Engineer: The target is a STAS/SEC14 domain-containing protein from a Chlorobiaceae bacterium.

Target sequence: MHTVKSDPHFLFVLMTGKVDQLSLHEAQKELMLHPDYAHKNTLWMFDEACECDFSNFVMFEMLNRIKVFFPIESSKQKAALVGVAPMHYSFLKLFCDEAEHEGLPFKVQPFHSYQEAEAWLLGHEV

Starting minibinder sequence: MTIREKLEKRKKELEKKYAKKITPKIQKFLDDMLELLVNHYNKHKPQDPDDFVDEYMSELEEIGQ

Analyst: Every structure and binding outcome here comes from computed predictions, not from measurement.

Engineer: Say we put valine in place of Met33 in the binder. Gain, loss, or no real change in binding?

Analyst: A large predicted loss. Met33, on the binder's second helix, rests against target Ser90 and Phe91. With valine, which may be too short to reach them, no reliable complex emerges. Only improvements carry forward, so the starting design remains our reference.

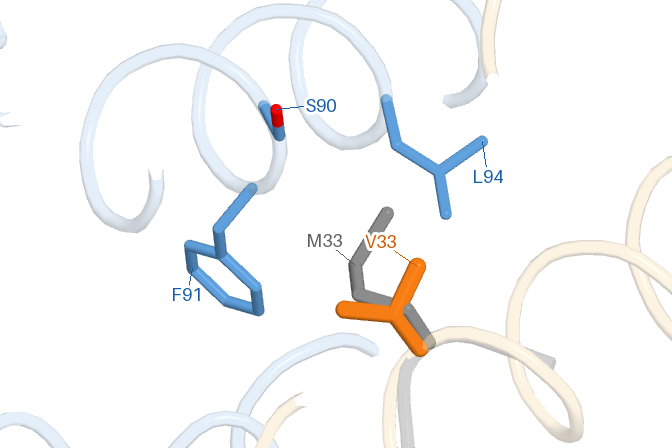
Valine in place of Met33, with the old side chain gray, the new one orange, and target Ser90, Phe91 and Leu94 blue. Here and below, any dashes link polar atoms that lie close in one sampled model; the description keeps to bonds found in a majority of the models.

Engineer: Will the target be bound less tightly with methionine in place of Glu55?

Analyst: Yes, far less tightly, by prediction. This third-helix glutamate forms a salt bridge with target Lys93, despite lying near the target's acidic Asp97. Methionine cannot pair charges, which may be why the variant has no dependable placement.

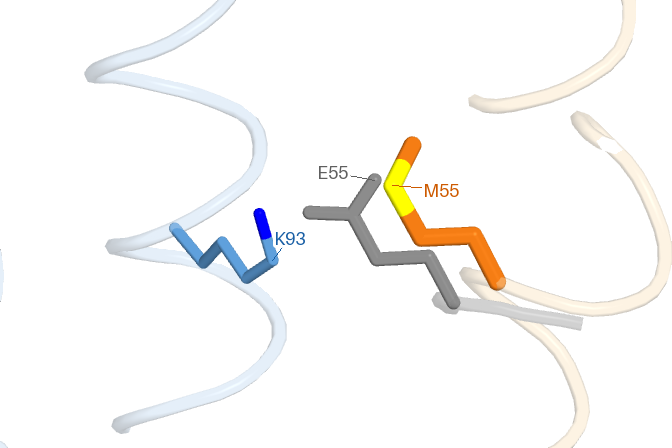
Methionine in place of Glu55, with target Lys93.

Engineer: Is binding diminished with tryptophan in place of Asn39 and serine in place of His44?

Analyst: Yes, predicted binding is diminished. On the second helix, Asn39 only grazes target Asn56, whereas tryptophan reaches target Met59, Phe60, Leu63 and Glu98. Serine keeps His44's contact with target His101 but loses its hydrogen bond to Glu98, and binder Asp32 leaves target Phe54. The added packing apparently fails to compensate, though neither replacement can be blamed alone.

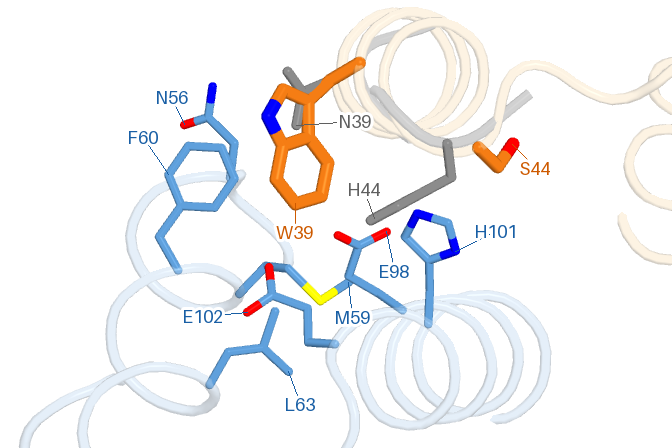
Tryptophan in place of Asn39 and serine in place of His44, with target Met59, Phe60, Glu98 and His101.

Engineer: Say we use arginine in place of Glu55. Gain, loss, or no real change?

Analyst: A large computed loss, with no convincing bound arrangement. Arginine would put a positive charge beside target Lys93. Since neutral methionine also fails, the salt bridge probably matters more than relieving repulsion from target Asp97.

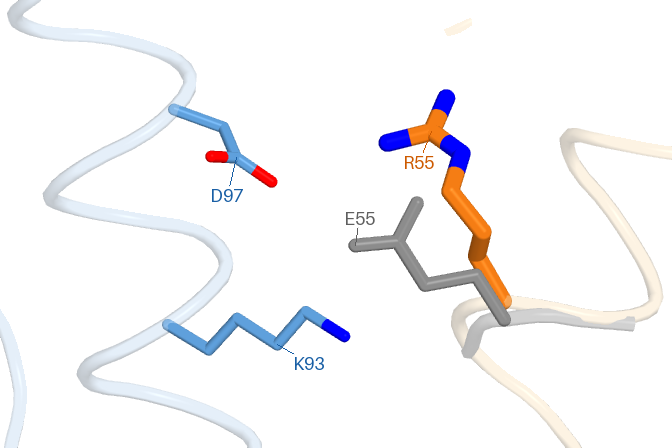
Arginine in place of Glu55, with target Lys93 and Asp97.

Engineer: Will the hold be looser with glutamate in place of Lys25 and valine in place of Ile26?

Analyst: No, it is predicted to be tighter. On the second helix, Lys25 skims target Glu51 and Met87, while glutamate settles against Met87. Valine, like isoleucine, hardly meets Met87. The closer packing may help, but this round cannot separate the two replacements. Both enter the reference.

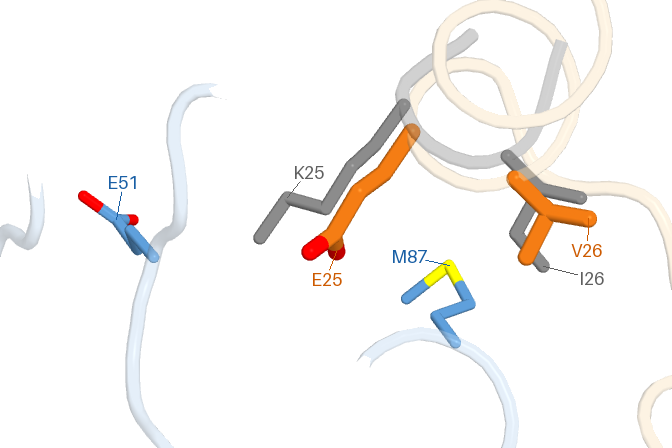
Glutamate in place of Lys25 and valine in place of Ile26, with target Glu51 and Met87.

Engineer: Is binding diminished with tryptophan in place of Leu36 and serine in place of His44?

Analyst: Yes, greatly, in the model. Leu36, on the second helix, lies against target Asn56, Met59, Phe91 and Leu94, and tryptophan adds Phe95 and Glu98. However, serine gives up the hydrogen bond to Glu98, and binder Asn39 loses one to Asn56. Crowding or the lost bonds could be responsible.

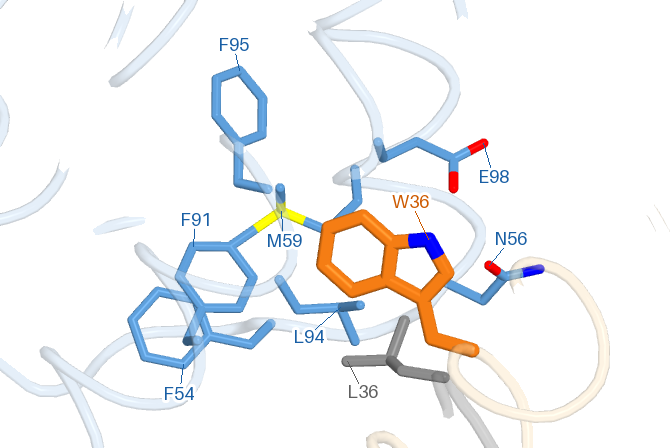
Tryptophan in place of Leu36, with target Phe91, Leu94, Phe95 and Glu98.

Engineer: Say we introduce glutamine in place of Leu37. Gain, loss, or neither?

Analyst: A predicted loss. This second-helix leucine sits against target Leu94, which glutamine scarcely reaches. A polar amide is presumably a poorer partner for that hydrophobic side chain.

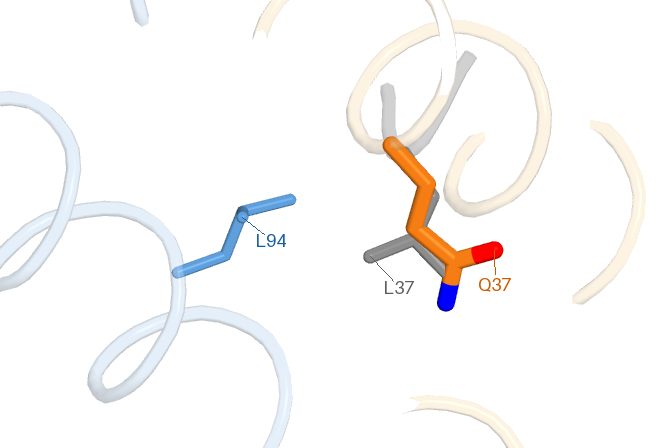
Glutamine in place of Leu37, with target Leu94.

Engineer: Will the target be held less tightly with isoleucine in place of Leu36 and serine in place of Tyr56?

Analyst: Yes, predicted binding is far weaker, and the binder's position becomes uncertain. Tyr56, on the third helix, covers target Lys93 and Leu94 and hydrogen-bonds to Asp97. Serine is probably too small for that, while isoleucine's branching may fit poorly beside target Phe91. Either could contribute.

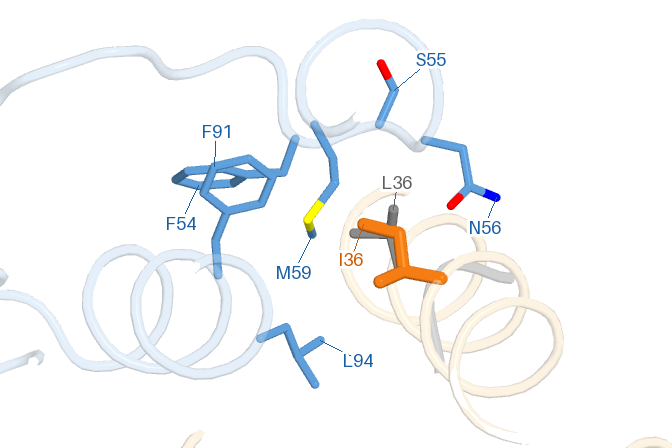
Isoleucine in place of Leu36, with target Asn56, Met59, Phe91 and Leu94.

Engineer: Is binding diminished with aspartate in place of Glu35?

Analyst: No, it is predicted to be about the same. Either acid at this second-helix position only brushes target Asn56, so shortening it seems to matter little. The reference keeps glutamate.

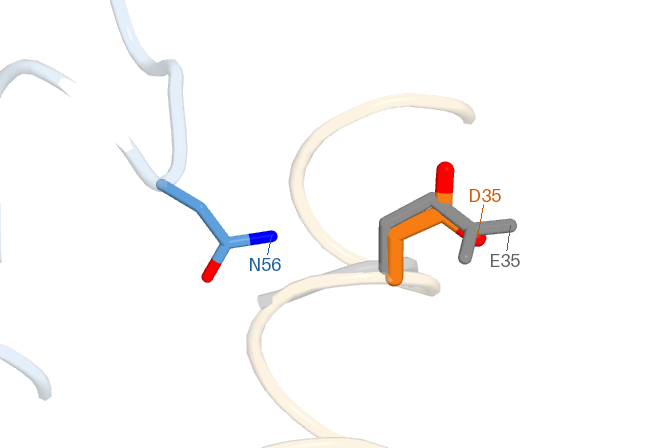
Aspartate in place of Glu35, with target Asn56.

Engineer: Say we engineer lysine in place of Leu36. Gain, loss, or no real change?

Analyst: A predicted gain. Lysine gives up leucine's packing with target Asn56, Met59 and Leu94, but keeps Phe91, adds Phe54, and hydrogen-bonds to the backbone of the target's loop residues Phe54 and Phe57. Its carbon chain likely supplies packing while its amino group satisfies backbone carbonyls. Binder Lys28 also gains a salt bridge with target Asp53, and binder Val26 meets target Met87. Lys36 joins the reference.

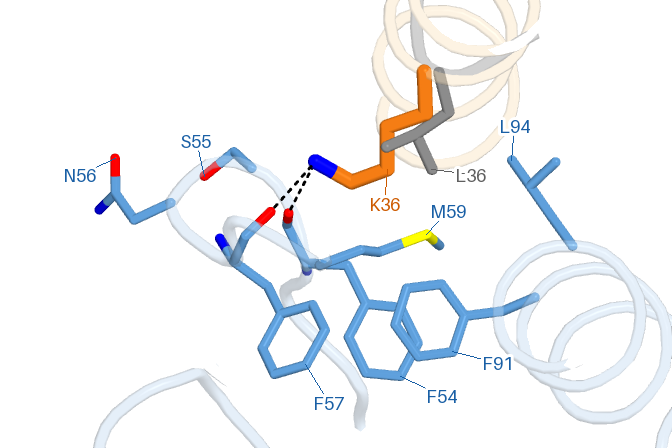
Lysine in place of Leu36, with target Phe54, Phe57 and Phe91.

Engineer: Will binding be less tight with histidine in place of Phe29?

Analyst: Yes, much less tight, as modelled. Phe29, on the second helix, touches target Phe54 and Met87. Histidine stays against Met87 and hydrogen-bonds to its backbone and to target Ser90, but loses Phe54. This spot seems to prefer a hydrophobic ring, perhaps because burying a polar one costs more than the new bonds repay.

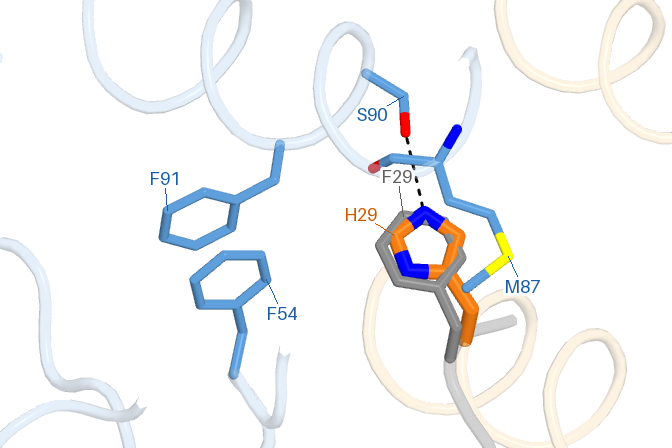
Histidine in place of Phe29, with target Phe54, Met87 and Ser90.

Engineer: Is binding diminished with lysine in place of Glu62?

Analyst: No, predicted binding is enhanced. Both side chains reach from the third helix to target Pro86. Meanwhile binder Phe29 loses contact with target Phe54, and binder Glu59 with target Lys93, so the contacts do not explain the gain. The reference takes on Lys62.

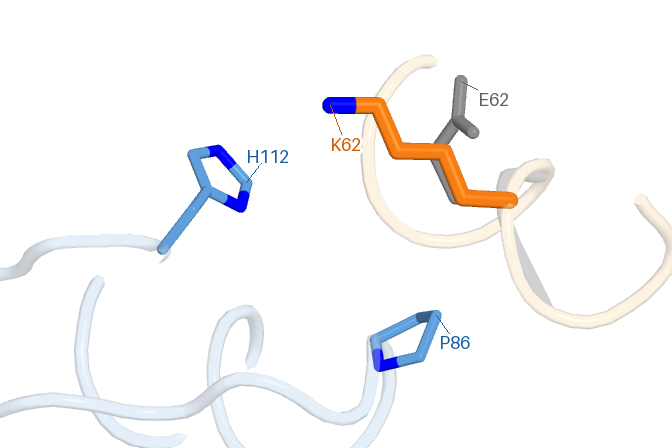
Lysine in place of Glu62, with target Pro86 and His112.

Engineer: Say we put isoleucine in place of Tyr56. Gain, loss, or little change?

Analyst: A large predicted loss, with no trustworthy docked position. Isoleucine has neither the ring that spans target Lys93 and Leu94 nor the hydroxyl that bonds to Asp97. This round shows that tyrosine matters on its own, though not which feature counts more.

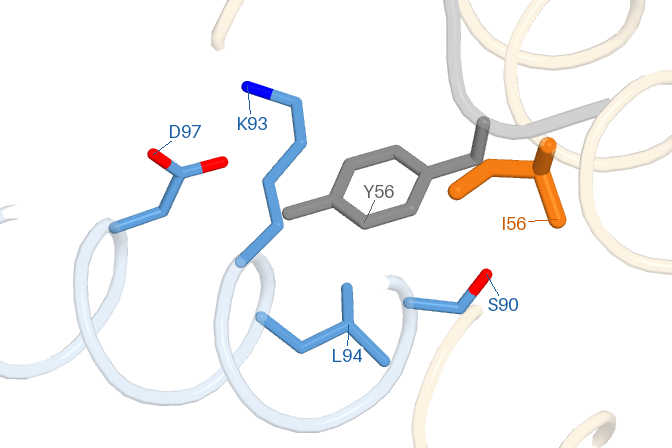
Isoleucine in place of Tyr56, with target Lys93, Leu94 and Asp97.

Engineer: Will the target be bound less tightly with phenylalanine in place of Glu59?

Analyst: Yes, far less tightly in the prediction. This third-helix glutamate leans on target Tyr89. Phenylalanine touches both Tyr89 and target Lys93, but binder Leu60 comes away from target Ser90. The ring may disturb neighboring packing, or an acid near Lys93 may be useful.

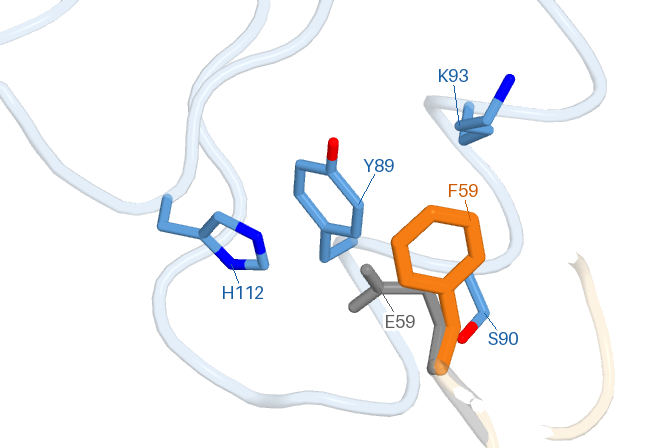
Phenylalanine in place of Glu59, with target Tyr89, Ser90 and Lys93.

Engineer: Is binding diminished with glutamate in place of Met33?

Analyst: Yes, computed binding falls sharply. In the reference, methionine nestles against target Ser90, Phe91 and Leu94. With glutamate the binder shifts, the new side chain merely grazes target Arg65, and binder Lys36 loses its bond to target Phe57. Taken with the valine result, this suggests that the site needs both length and nonpolar character.

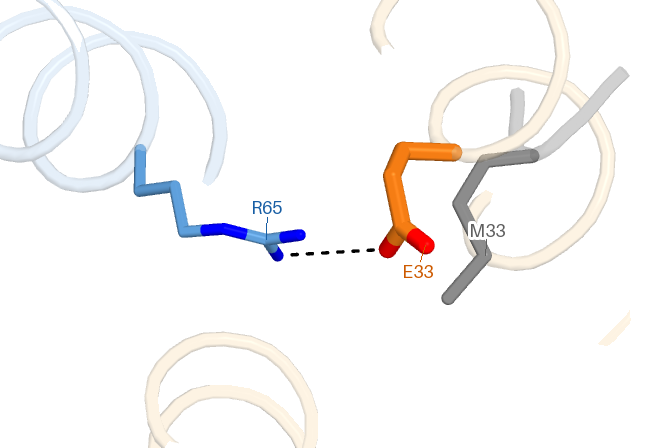
Glutamate in place of Met33, with target Arg65 and the old binder overlaid on the new pose.

Engineer: Say we use glutamine in place of Asp32. Gain, loss, or no real change?

Analyst: No real change is predicted. Asp32, on the second helix, touches target Ser55 and lies near the like-charged target Asp53. Glutamine hydrogen-bonds to Asp53 and the target's Phe54 backbone, but binder Lys28 loses its bond to Ser55. These effects may cancel, and Asp32 stays.

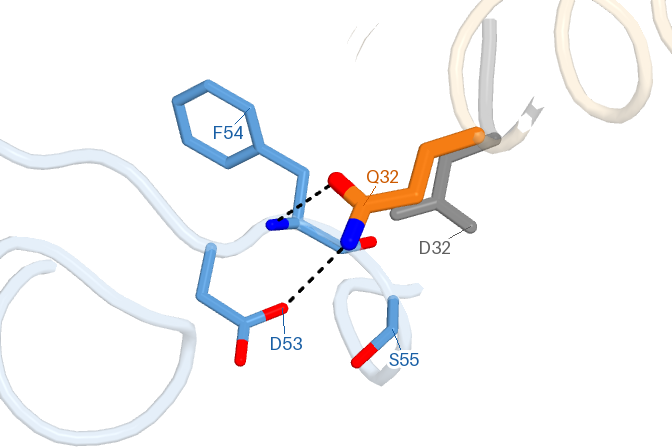
Glutamine in place of Asp32, with target Asp53, Phe54 and Ser55.

Engineer: Will the hold loosen with arginine in place of His44 and histidine in place of Leu60?

Analyst: Yes, it is expected to loosen. Arginine lacks His44's hydrogen bond to target Glu98 and only skims Asp97 and His101. On the third helix, histidine barely keeps Leu60's contact with target Ser90. Binder Met33 also leaves Ser90, and binder Lys43 loses its salt bridge with target Glu102, so the cost could arise at either site.

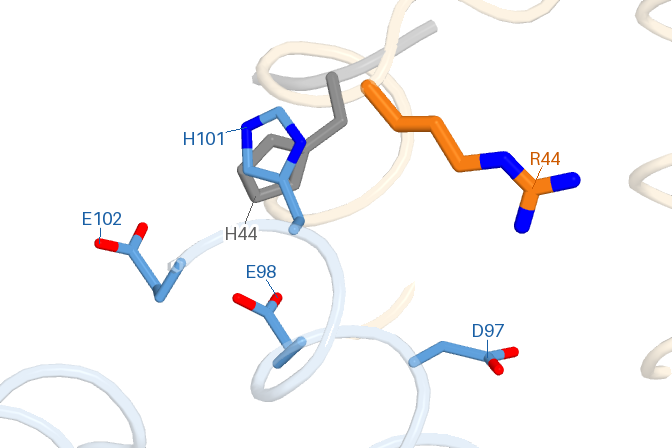
Arginine in place of His44, with target Asp97, Glu98, His101 and Glu102.

Engineer: Is binding diminished with lysine in place of His40 and tryptophan in place of Ile63?

Analyst: Yes, severely, according to the prediction. His40, on the second helix, fits against target Leu94, Asp97 and Glu98 and hydrogen-bonds to Glu98. Lysine keeps Leu94 and forms a salt bridge with Glu98, but packs less broadly. On the third helix, tryptophan meets target Met87 as isoleucine does. The lost histidine ring or the added bulk might explain the drop.

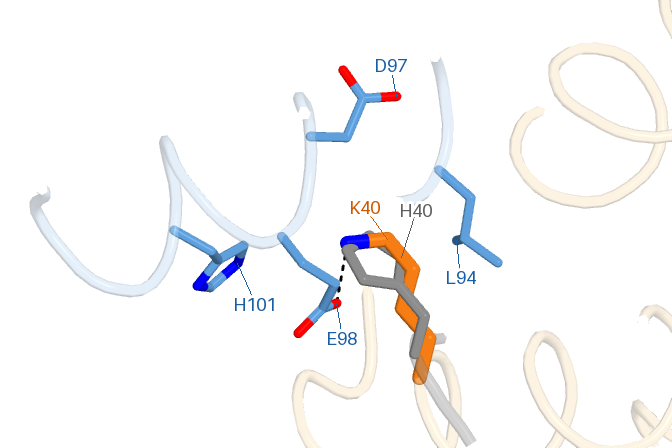
Lysine in place of His40, with target Leu94, Asp97 and Glu98.

Engineer: Say we introduce valine in place of Lys36 and lysine in place of His44. Gain, loss, or neither?

Analyst: A large modelled loss. Valine touches target Ser55, Asn56 and Leu94 but cannot make Lys36's bonds to the loop backbone, and binder Lys28 loses its links to target Asp53 and Ser55. The new Lys44 lacks the hydrogen bond to target Glu98. Polar anchors seem to weaken at both sites, and their shares cannot be separated.

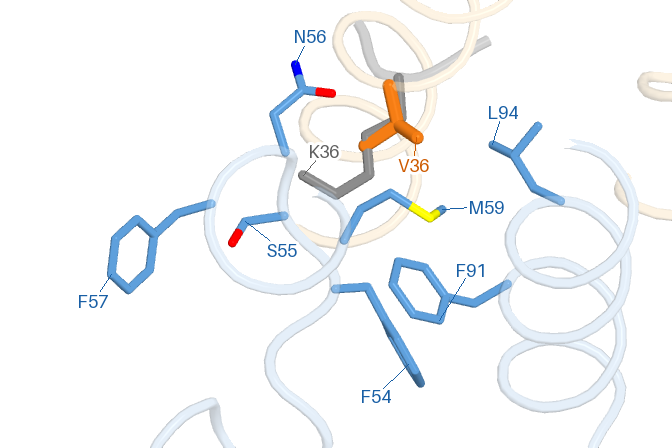
Valine in place of Lys36, with target Phe54, Ser55, Asn56, Phe57 and Leu94.

Engineer: Which design comes out best overall?

Analyst: The one with glutamate in place of Lys25, valine in place of Ile26, lysine in place of Leu36 and lysine in place of Glu62. Its predicted binding is far better than the starting design's, and its interface is modelled with confidence.

Final sequence: MTIREKLEKRKKELEKKYAKKITPEVQKFLDDMLEKLVNHYNKHKPQDPDDFVDEYMSELEKIGQ

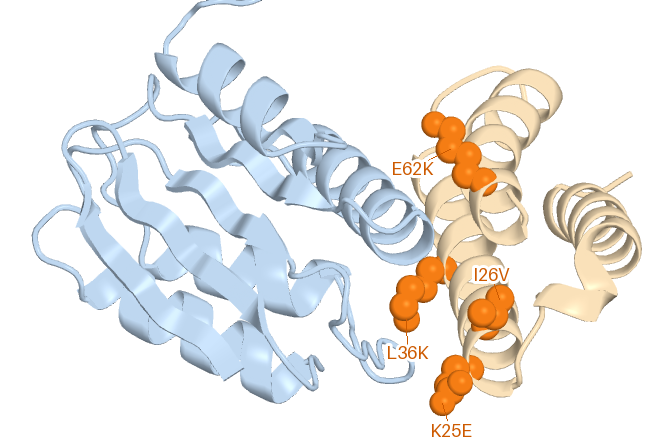
The final complex, with the target pale blue, the binder pale orange, and side chains that differ from the start as orange spheres.

Engineer: What does this target want from a binder?

Analyst: The predictions favor a hydrophobic center on the binder's second helix: an aromatic Phe29 against target Met87, a long, nonpolar Met33 against target Ser90, Phe91 and Leu94, and Leu37 against that same Leu94. Polar anchors flank it. Binder Lys36 bonds to the target's loop backbone, while binder His40 and His44 bond to target Glu98, although the histidines' importance rests only on paired replacements.

On the third helix, they favor an acidic Glu55 facing target Lys93, and Tyr56 with its ring on target Lys93 and Leu94 and its hydroxyl toward Asp97. They also prefer glutamate to phenylalanine at binder position 59 and, for unclear reasons, lysine to glutamate at 62.

They argue against shortening Met33, making the center polar, removing Glu55's negative charge, or trading Tyr56 for a smaller residue. Extra contacts alone are a poor guide, since every variant here that adds a tryptophan or phenylalanine is predicted to bind less well.